Comparing nanobody mutants against a DUF3630 family protein from Bacteroidota

Target, DUF3630 family protein (residues numbered sequentially along the chain): MCYNLKTPNGGTEAVIDDNCGVSKFYAIAQTLANDLQVRFLNQVDETESLNWDFKYKDELLTLHFSMFNGVSIIPSGYNTHNVMEVANFLQKRVY
Starting nanobody (also numbered sequentially, not by an antibody scheme): DVQLVESGGGLVHPGGSLRLSCAASGRTSGISKMGWFRQAPGKDREFVAAINWYDDSTYYADSVQGRFTISRDNDKNSVYLQMNSLKPEDTAVYYCAAEAIHYYDGEVRAKFYWGRGTQVTVSS

Here is the predicted structure of the unmutated complex.
Amino acid sequence: MCYNLKTPNGGTEAVIDDNCGVSKFYAIAQTLANDLQVRFLNQVDETESLNWDFKYKDELLTLHFSMFNGVSIIPSGYNTHNVMEVANFLQKRVY
Amino acid sequence: DVQLVESGGGLVHPGGSLRLSCAASGRTSGISKMGWFRQAPGKDREFVAAINWYDDSTYYADSVQGRFTISRDNDKNSVYLQMNSLKPEDTAVYYCAAEAIHYYDGEVRAKFYWGRGTQVTVSS
């Protein structure tokens, strides 16, 4: 299920799939790398969460996995345009 | 780091009610979500309910929808779970959980925190 959440600093977290496991996180990461040519910069893997940073149009975004809401994209700032572009791109794919 | 302390668990009869509380302390400024998971003996930990801290949207597992209500206190870093119409199947250890998003120069880090759990037993 796809939806948006407000972040602590006033930005927008775009939830891509709130009912999935970590395997879907890796599939989405591969889609971003293959289809949007992103390169993951800072990859932090913990038991309950994954945070993989990437640049999109000069903005730092984070591909995130959490037990609360599955796979999402978190922006580094207040700009919602780039997060929504990536989210819309991903929603047009089958994983 | 964030510390979570649950309270309000106990023994109730079927059809009864309990209210769980969870207080967050420590580095709470980045909390983005708080909620509850539960684990019955021999089962995997499962999602129960969550609230998004900054827009107050709420989410429930299908098995508790309509019976449980999650809420928060704006002046405190606390979340509450009102559990009504309790069934024996609701028997579990209930864990408070929080996710905090921290912003660093050049990084975004979302980290997950667990409480110690509080026992809820629904039995005749």

Everything below is computed, not measured: the structures are models, and the binding outcomes are predictions drawn from how a model rates each interface.

1. The first mutant carries E99K and A110L, both in CDR3. Taken by itself, this double mutant may well bind the target far less tightly than the baseline, which at this point is the starting design, so the baseline stays. In the baseline, binder E99 hydrogen-bonds to target H64 and S66 and lies against F68, though it also sits near the like-charged E13. Binder A110 makes backbone hydrogen bonds to S49 and N51 and touches H64. The model can't place the mutant with any confidence, so there are no new contacts to read. Lysine near E13 looks attractive on charge alone, but the swap gives up the acidic group that H64 and S66 were bonded to, and leucine adds bulk at 110. Either could be the problem.

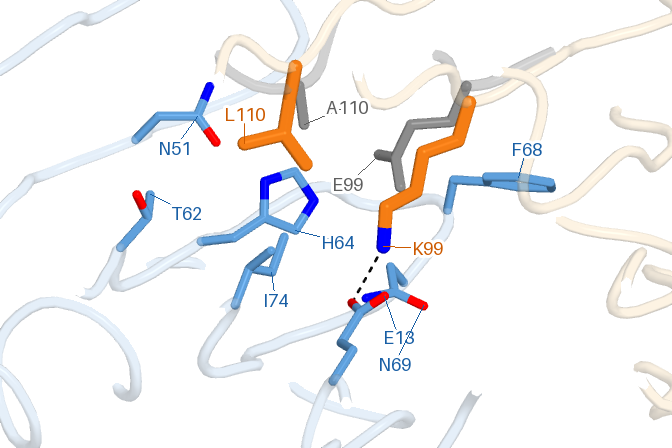
Close-up of E99K and A110L with target residues including E13, N51, H64 and F68; the old side chains are gray, the new ones orange and the target's residues blue. The close-ups each come from a single predicted structure, whose polar contacts are dashed; the discussion ignores those that don't recur across predictions.

2. The next mutant has a single CDR3 mutation, E107R. The predicted verdict is essentially unchanged binding, and the baseline is kept. Binder E107 starts with a hydrogen bond to target N42. The arginine that replaces it only grazes N42, D53 and L60 in the model. Over in CDR2, binder D55 also loses its hydrogen bond to the backbone of K6. Arginine has the right charge for D53, but here it isn't modelled close enough to form a salt bridge, which may be why nothing is gained.

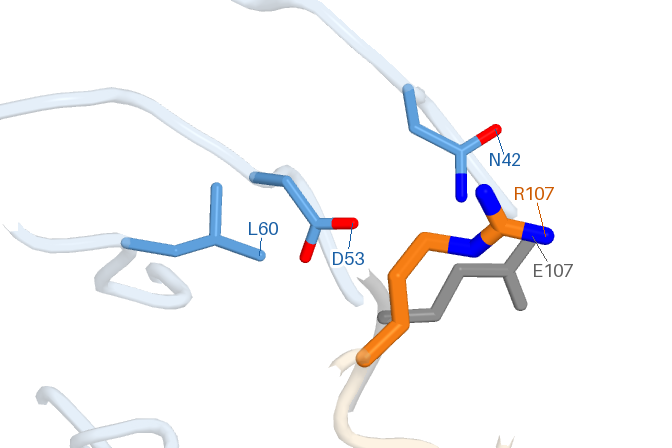
Close-up of E107R with target residues N42, D53 and L60.

3. Entry type: double mutant. Change: G30V in CDR1 with E99T in CDR3. Predicted verdict: destabilizing for binding, so the baseline doesn't move. Binder G30 only skims target P8, while E99 has the hydrogen bonds to H64 and S66 described above. The modelled pose is again too uncertain to give new contacts. Threonine is polar but shorter than glutamate and uncharged, so it may not replace those bonds. That would fit both substitutions tried at 99 so far, though each came with a partner and neither is isolated.

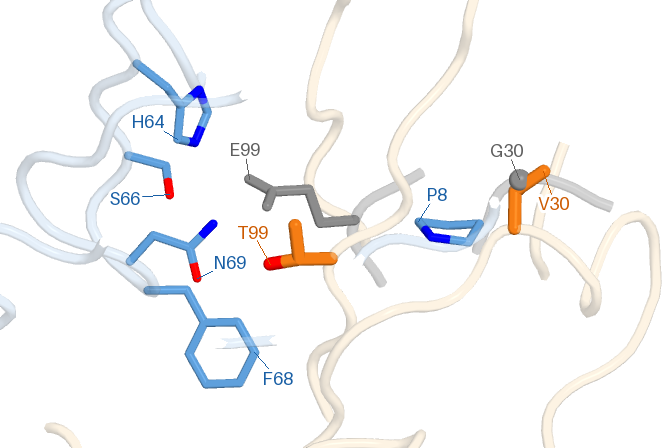
Close-up of G30V and E99T with target residues P8, H64, S66, F68 and N69.

4. This mutant combines A97M and G106R, both in CDR3. With the two in place, the binder–target complex is predicted to show badly impaired binding, and the baseline stays as it was. Binder A97 is a small residue resting against target F68, and G106 lies just within reach of L60. No trustworthy pose comes out for the mutant. Both mutations put a much larger side chain where a small one sat at the interface, so crowding is a reasonable guess, but the pair can't be separated.

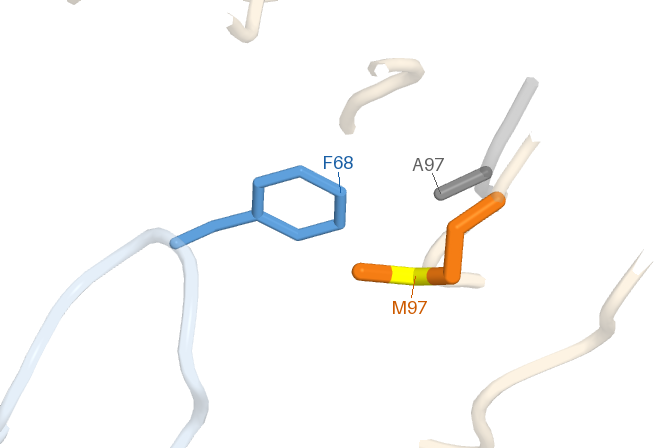
Close-up of A97M with target residue F68.

5. Binding is evaluated next for G35E, a single mutation in CDR1, and by prediction it hurts binding severely. The baseline is unchanged. Binder G35 has no side chain and makes only a slight contact with target F68. With glutamate there, the model no longer settles on a pose it trusts. A larger, charged side chain facing an aromatic residue in a tight spot is a plausible cause, and here there's no second mutation to share the blame.

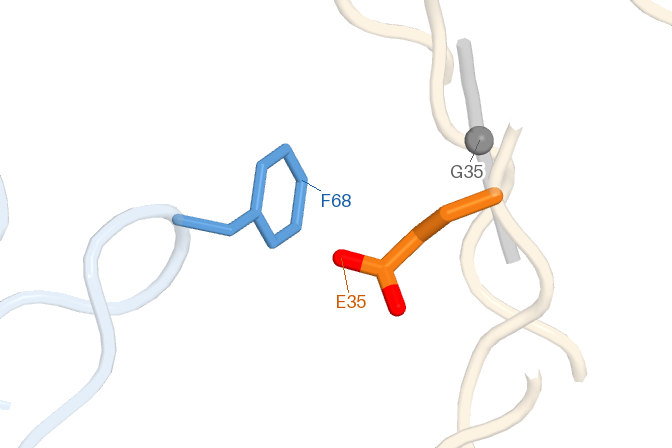
Close-up of G35E with target residue F68.

6. Mutant G30D plus F112R, in CDR1 and CDR3; predicted target affinity versus the baseline: much lower. The baseline carries on. G30 again has just its light touch on target P8, but binder F112 is a real contact residue, set against E48, M67 and F68. The mutant has no reliable modelled pose. Arginine could in principle suit E48, yet it swaps an aromatic, greasy side chain for a charged one beside M67 and F68, which may cost more than it offers. G30D could also contribute.

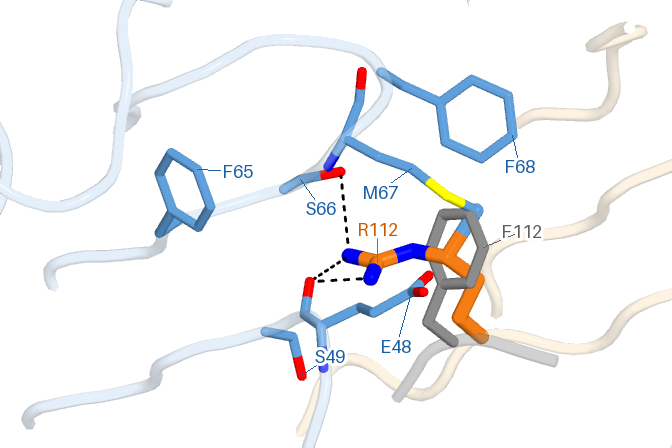
Close-up of F112R with target residues including E48, M67 and F68.

7. Here the mutations are Y54E in CDR2 and V108H in CDR3. Taken as a pair, they may well bind the target about as tightly as the baseline, which therefore stays. Binder Y54 sits on target K6 and P8, and E54 keeps both and adds T7. V108 starts against I74 and S76; H108 gives up I74, touches P75 and S76, and hydrogen-bonds to the backbone of P75. Elsewhere, N52 gains a hydrogen bond to the K6 backbone, while Y59 loses Y3 and I101 loses P8. Gains and losses may simply cancel.

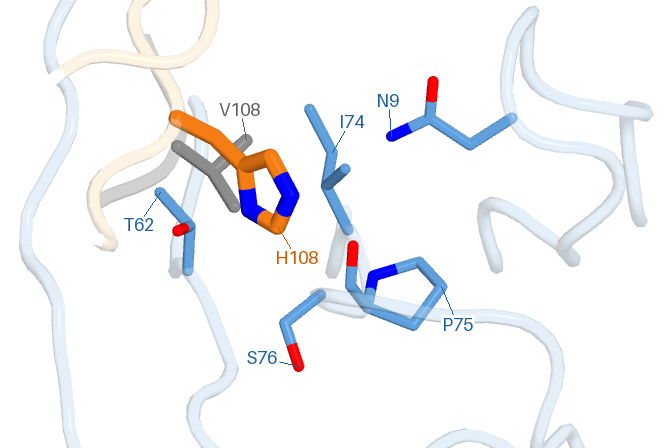
Close-up of V108H with target residues N9, T62, I74, P75 and S76.

8. The verdict on D55M, a single CDR2 mutation, is improved binding, as predicted, and this mutant becomes the new baseline. Binder D55 used its side chain to hydrogen-bond to the backbone of target K6 and also lay against that residue. M55 drops those contacts and rests on L5 instead. Trading a charged side chain for a flexible, hydrophobic one probably suits a leucine neighbour better, and the benefit appears to outweigh the lost hydrogen bond.

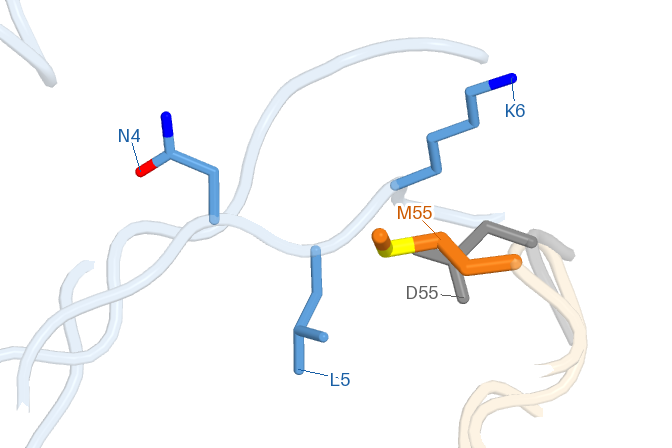
Close-up of D55M with target residues N4, L5 and K6.

9. Entry type: double mutant. Change: G35R in CDR1 with V108I in CDR3. Predicted verdict: strongly destabilizing for binding, so the D55M design remains the baseline. Binder G35 is the small residue beside target F68, and V108 sits against I74 and S76. The model offers no dependable pose for the mutant. G35E was also predicted to do great harm, and with the opposite charge, so size at position 35 is the likelier common factor. V108I is a mild change, but its own effect isn't isolated.

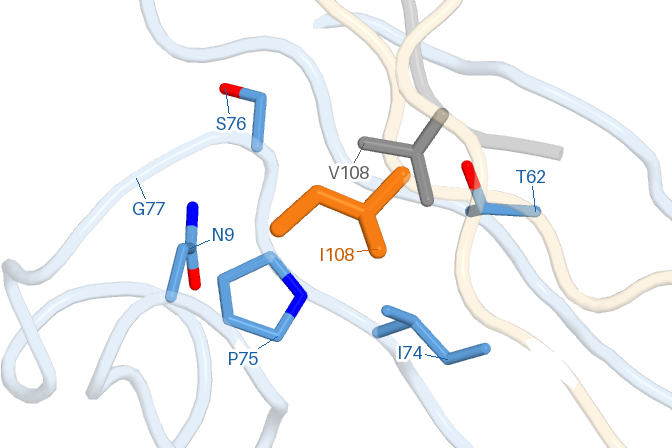
Close-up of V108I, laid onto the earlier design's pose, with target residues including T62, I74, P75 and S76.

10. Following R109H, a single mutation in CDR3, the complex is predicted to show impaired binding, and the baseline is retained. Binder R109 lies along target V44. H109 reaches only the edges of N42 and V44 in the model. Histidine is shorter than arginine, so it may just cover less of this strand surface.

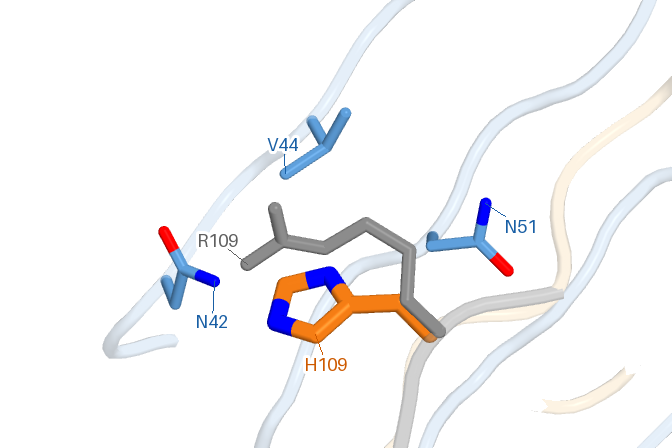
Close-up of R109H with target residues N42, V44 and N51.

11. The mutant tested here pairs I101G with Y103R, both in CDR3, and the pair is predicted to hurt binding. The baseline holds. Binder I101 rests on target T7, P8 and I74, and Y103 hydrogen-bonds to T7 and N9 while covering P8 and N9. G101 has no lasting contact, and R103 finds only the backbone of S76. Three other contacts go too: V108 with I74, A110 with H64 and W114 with M67. Removing the hydrophobic side chain at 101 is an easy suspect, but Y103R may matter just as much.

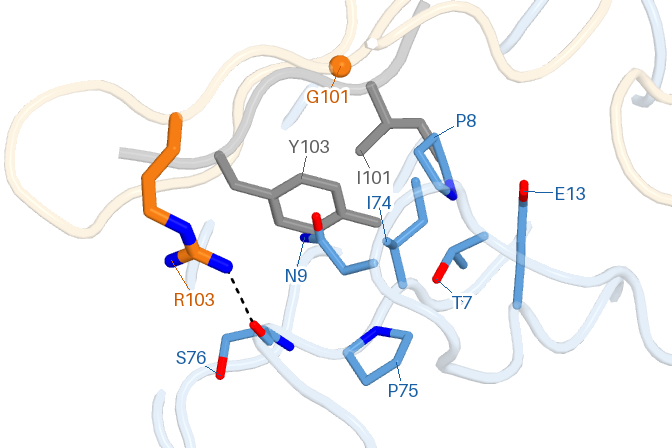
Close-up of I101G and Y103R with target residues including T7, P8, N9, I74 and S76.

12. Mutant E107R, now tried on the D55M background; predicted target affinity versus the baseline: higher. It becomes the new baseline. E107 again starts with its hydrogen bond to target N42. This time R107 keeps a bond to N42, forms a salt bridge with D53 and lies against L60, while V108 picks up T62. Opposite charges meeting at D53 plausibly explain the gain. The same mutation did nothing useful in the second mutant, where that salt bridge wasn't modelled, so its value seems to depend on the background.

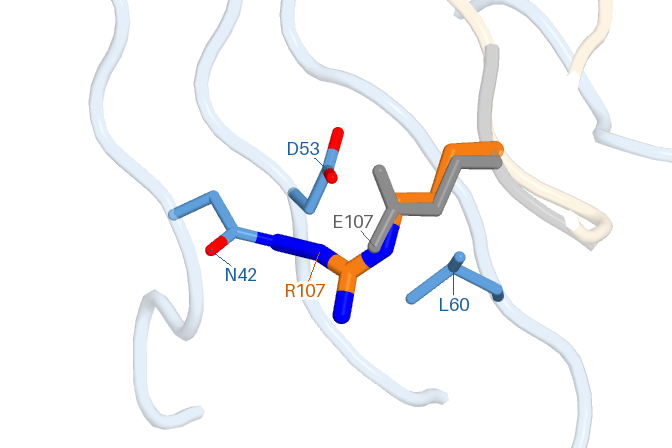
Close-up of E107R with target residues N42, D53 and L60.

13. Taken alone, the Y54V mutant (CDR2) may well bind the target less tightly than the baseline, so the baseline stays. V54 still sits on target K6 and P8, as Y54 did, and R109 even gains a salt bridge with D53. The losses are at neighbours: N52 lets go of L5, and I101 lets go of P8 and I74. Valine is much smaller than tyrosine, and perhaps supports this patch less well.

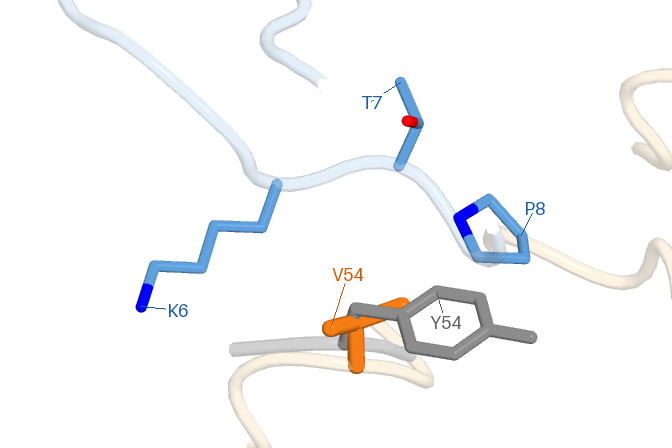
Close-up of Y54V with target residues K6, T7 and P8.

14. The verdict on K111Y, in CDR3, is reduced binding, again a prediction, and the baseline is unchanged. Binder K111 has only marginal contact with target E46 and S49, and so does Y111. What changes lies elsewhere: I101 loses I74, R107 loses its salt bridge with D53, and V108 loses T62. The bulky ring may disturb the loop around it, but the contacts at 111 itself don't show why.

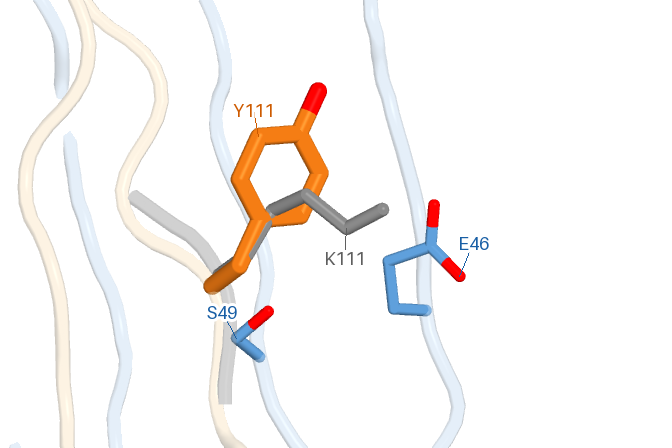
Close-up of K111Y with target residues E46 and S49.

15. Entry type: single mutant. Change: Y103M, in CDR3. Predicted verdict: destabilizing for binding, with no change of baseline. Binder Y103 hydrogen-bonds to target N9 and lies against it, whereas M103 only brushes N9 and S76. R109 gains a salt bridge with D53, but V108 loses T62 and S76. Methionine has no hydroxyl to offer the polar N9, which may account for the drop.

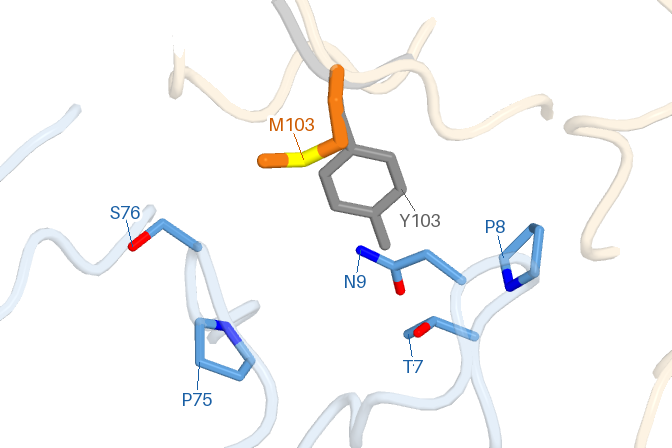
Close-up of Y103M with target residues T7, P8, N9, P75 and S76.

16. With I101M and K111T together, both in CDR3, the complex is predicted to show improved binding, and this double mutant is the new baseline. Binder M101 touches the same target residues as I101 did: T7, P8 and I74. T111 has the same faint contact with E46 and S49 as K111. V108 actually loses T62 and S76. The listed contacts don't explain the improvement, and neither mutation can claim it.

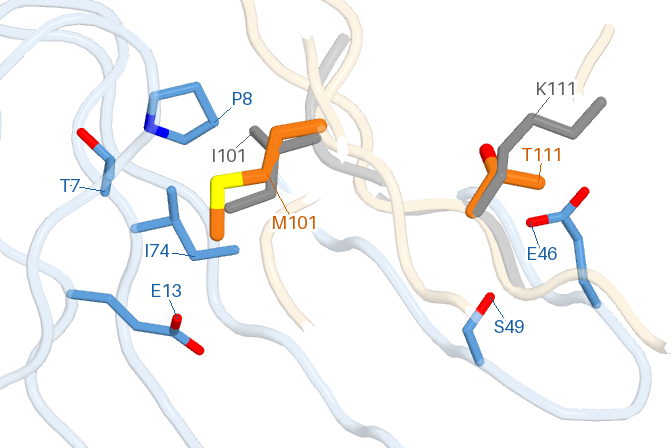
Close-up of I101M and K111T with target residues T7, P8, E13, E46, S49 and I74.

17. Binding is evaluated for S29T, a small CDR1 change, which by prediction neither helps nor hurts. The baseline stays. Both S29 and T29 come only marginally near target P8. Serine and threonine are close relatives, and at the rim of the contact an extra methyl group probably has little to act on.

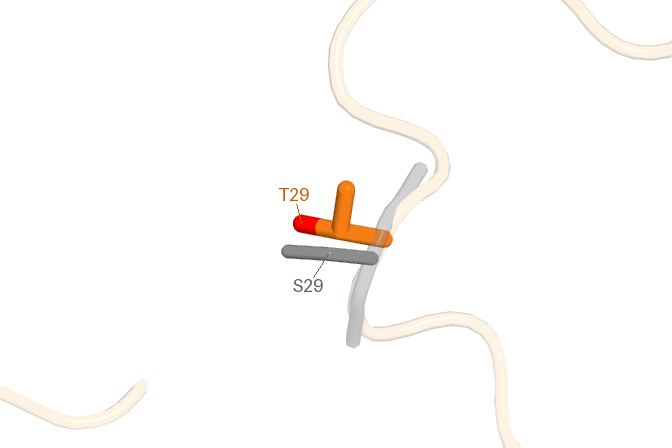
Close-up of S29T, with no target residue close enough to be drawn.

18. Mutant M34F plus R109Y, in CDR1 and CDR3; predicted target affinity versus the baseline: higher. It replaces the baseline. Binder F34 has the same slight contact with target F68 as M34, and Y109 covers V44 and N51 just as R109 did. Elsewhere, V108 gains a backbone hydrogen bond to T62 and regains S76, while S32 loses P8. Tyrosine's broad aromatic side chain may suit the V44 surface, but M34F could be contributing as well.

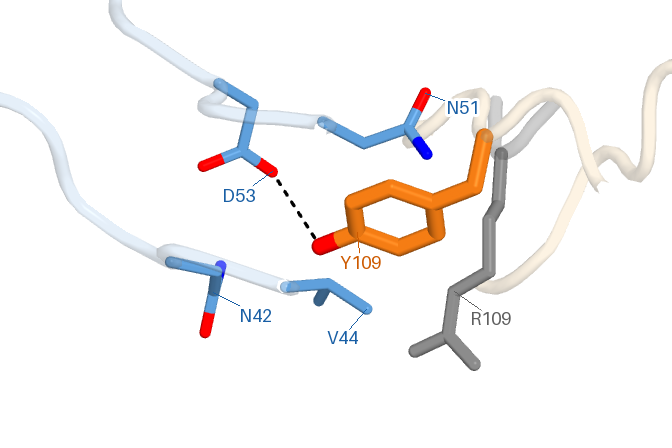
Close-up of R109Y with target residues N42, V44, N51 and D53.

That last mutant is the best design overall, predicted to bind far better than the starting nanobody. It carries M34F, D55M, I101M, E107R, R109Y and K111T.

Final nanobody: DVQLVESGGGLVHPGGSLRLSCAASGRTSGISKFGWFRQAPGKDREFVAAINWYMDSTYYADSVQGRFTISRDNDKNSVYLQMNSLKPEDTAVYYCAAEAMHYYDGRVYATFYWGRGTQVTVSS

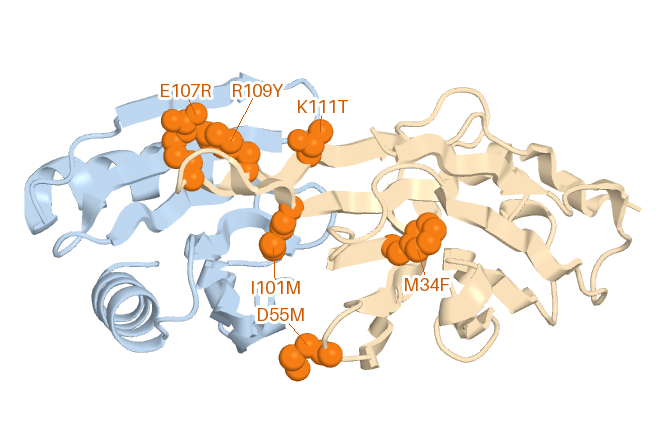
The whole final complex, with the target in pale blue, the binder in pale orange and the side chains that differ from the start as orange spheres.

So what does this target want from a binder? The predictions favor small residues and aromatics around target M67 and F68. Keep G35 as glycine: glutamate alone was predicted to be very damaging, and arginine fared no better in a pair. A97 and F112 are best left alone too, though their mutations were tested only in pairs. K33, F37 and W114 also hold this region in the final model, through E13, F68 and E48 among others, but they were never mutated.

At 99, keep the glutamate that bonds to H64 and S66. Lysine and threonine both came out worse, each with a partner mutation. At 55, a hydrophobic side chain beside L5 is favored over aspartate. At 54, tyrosine is the safe choice: valine looked worse, while glutamate looked neutral alongside V108H.

In CDR3, position 101 seems to want a hydrophobic side chain for T7, P8 and I74, and 103 should stay tyrosine near N9. Put arginine at 107 when it can reach D53, and check that the model really forms the salt bridge. At 109, choose something large enough to cover V44; histidine fell short. At 111, avoid tyrosine; threonine is acceptable, at least alongside I101M.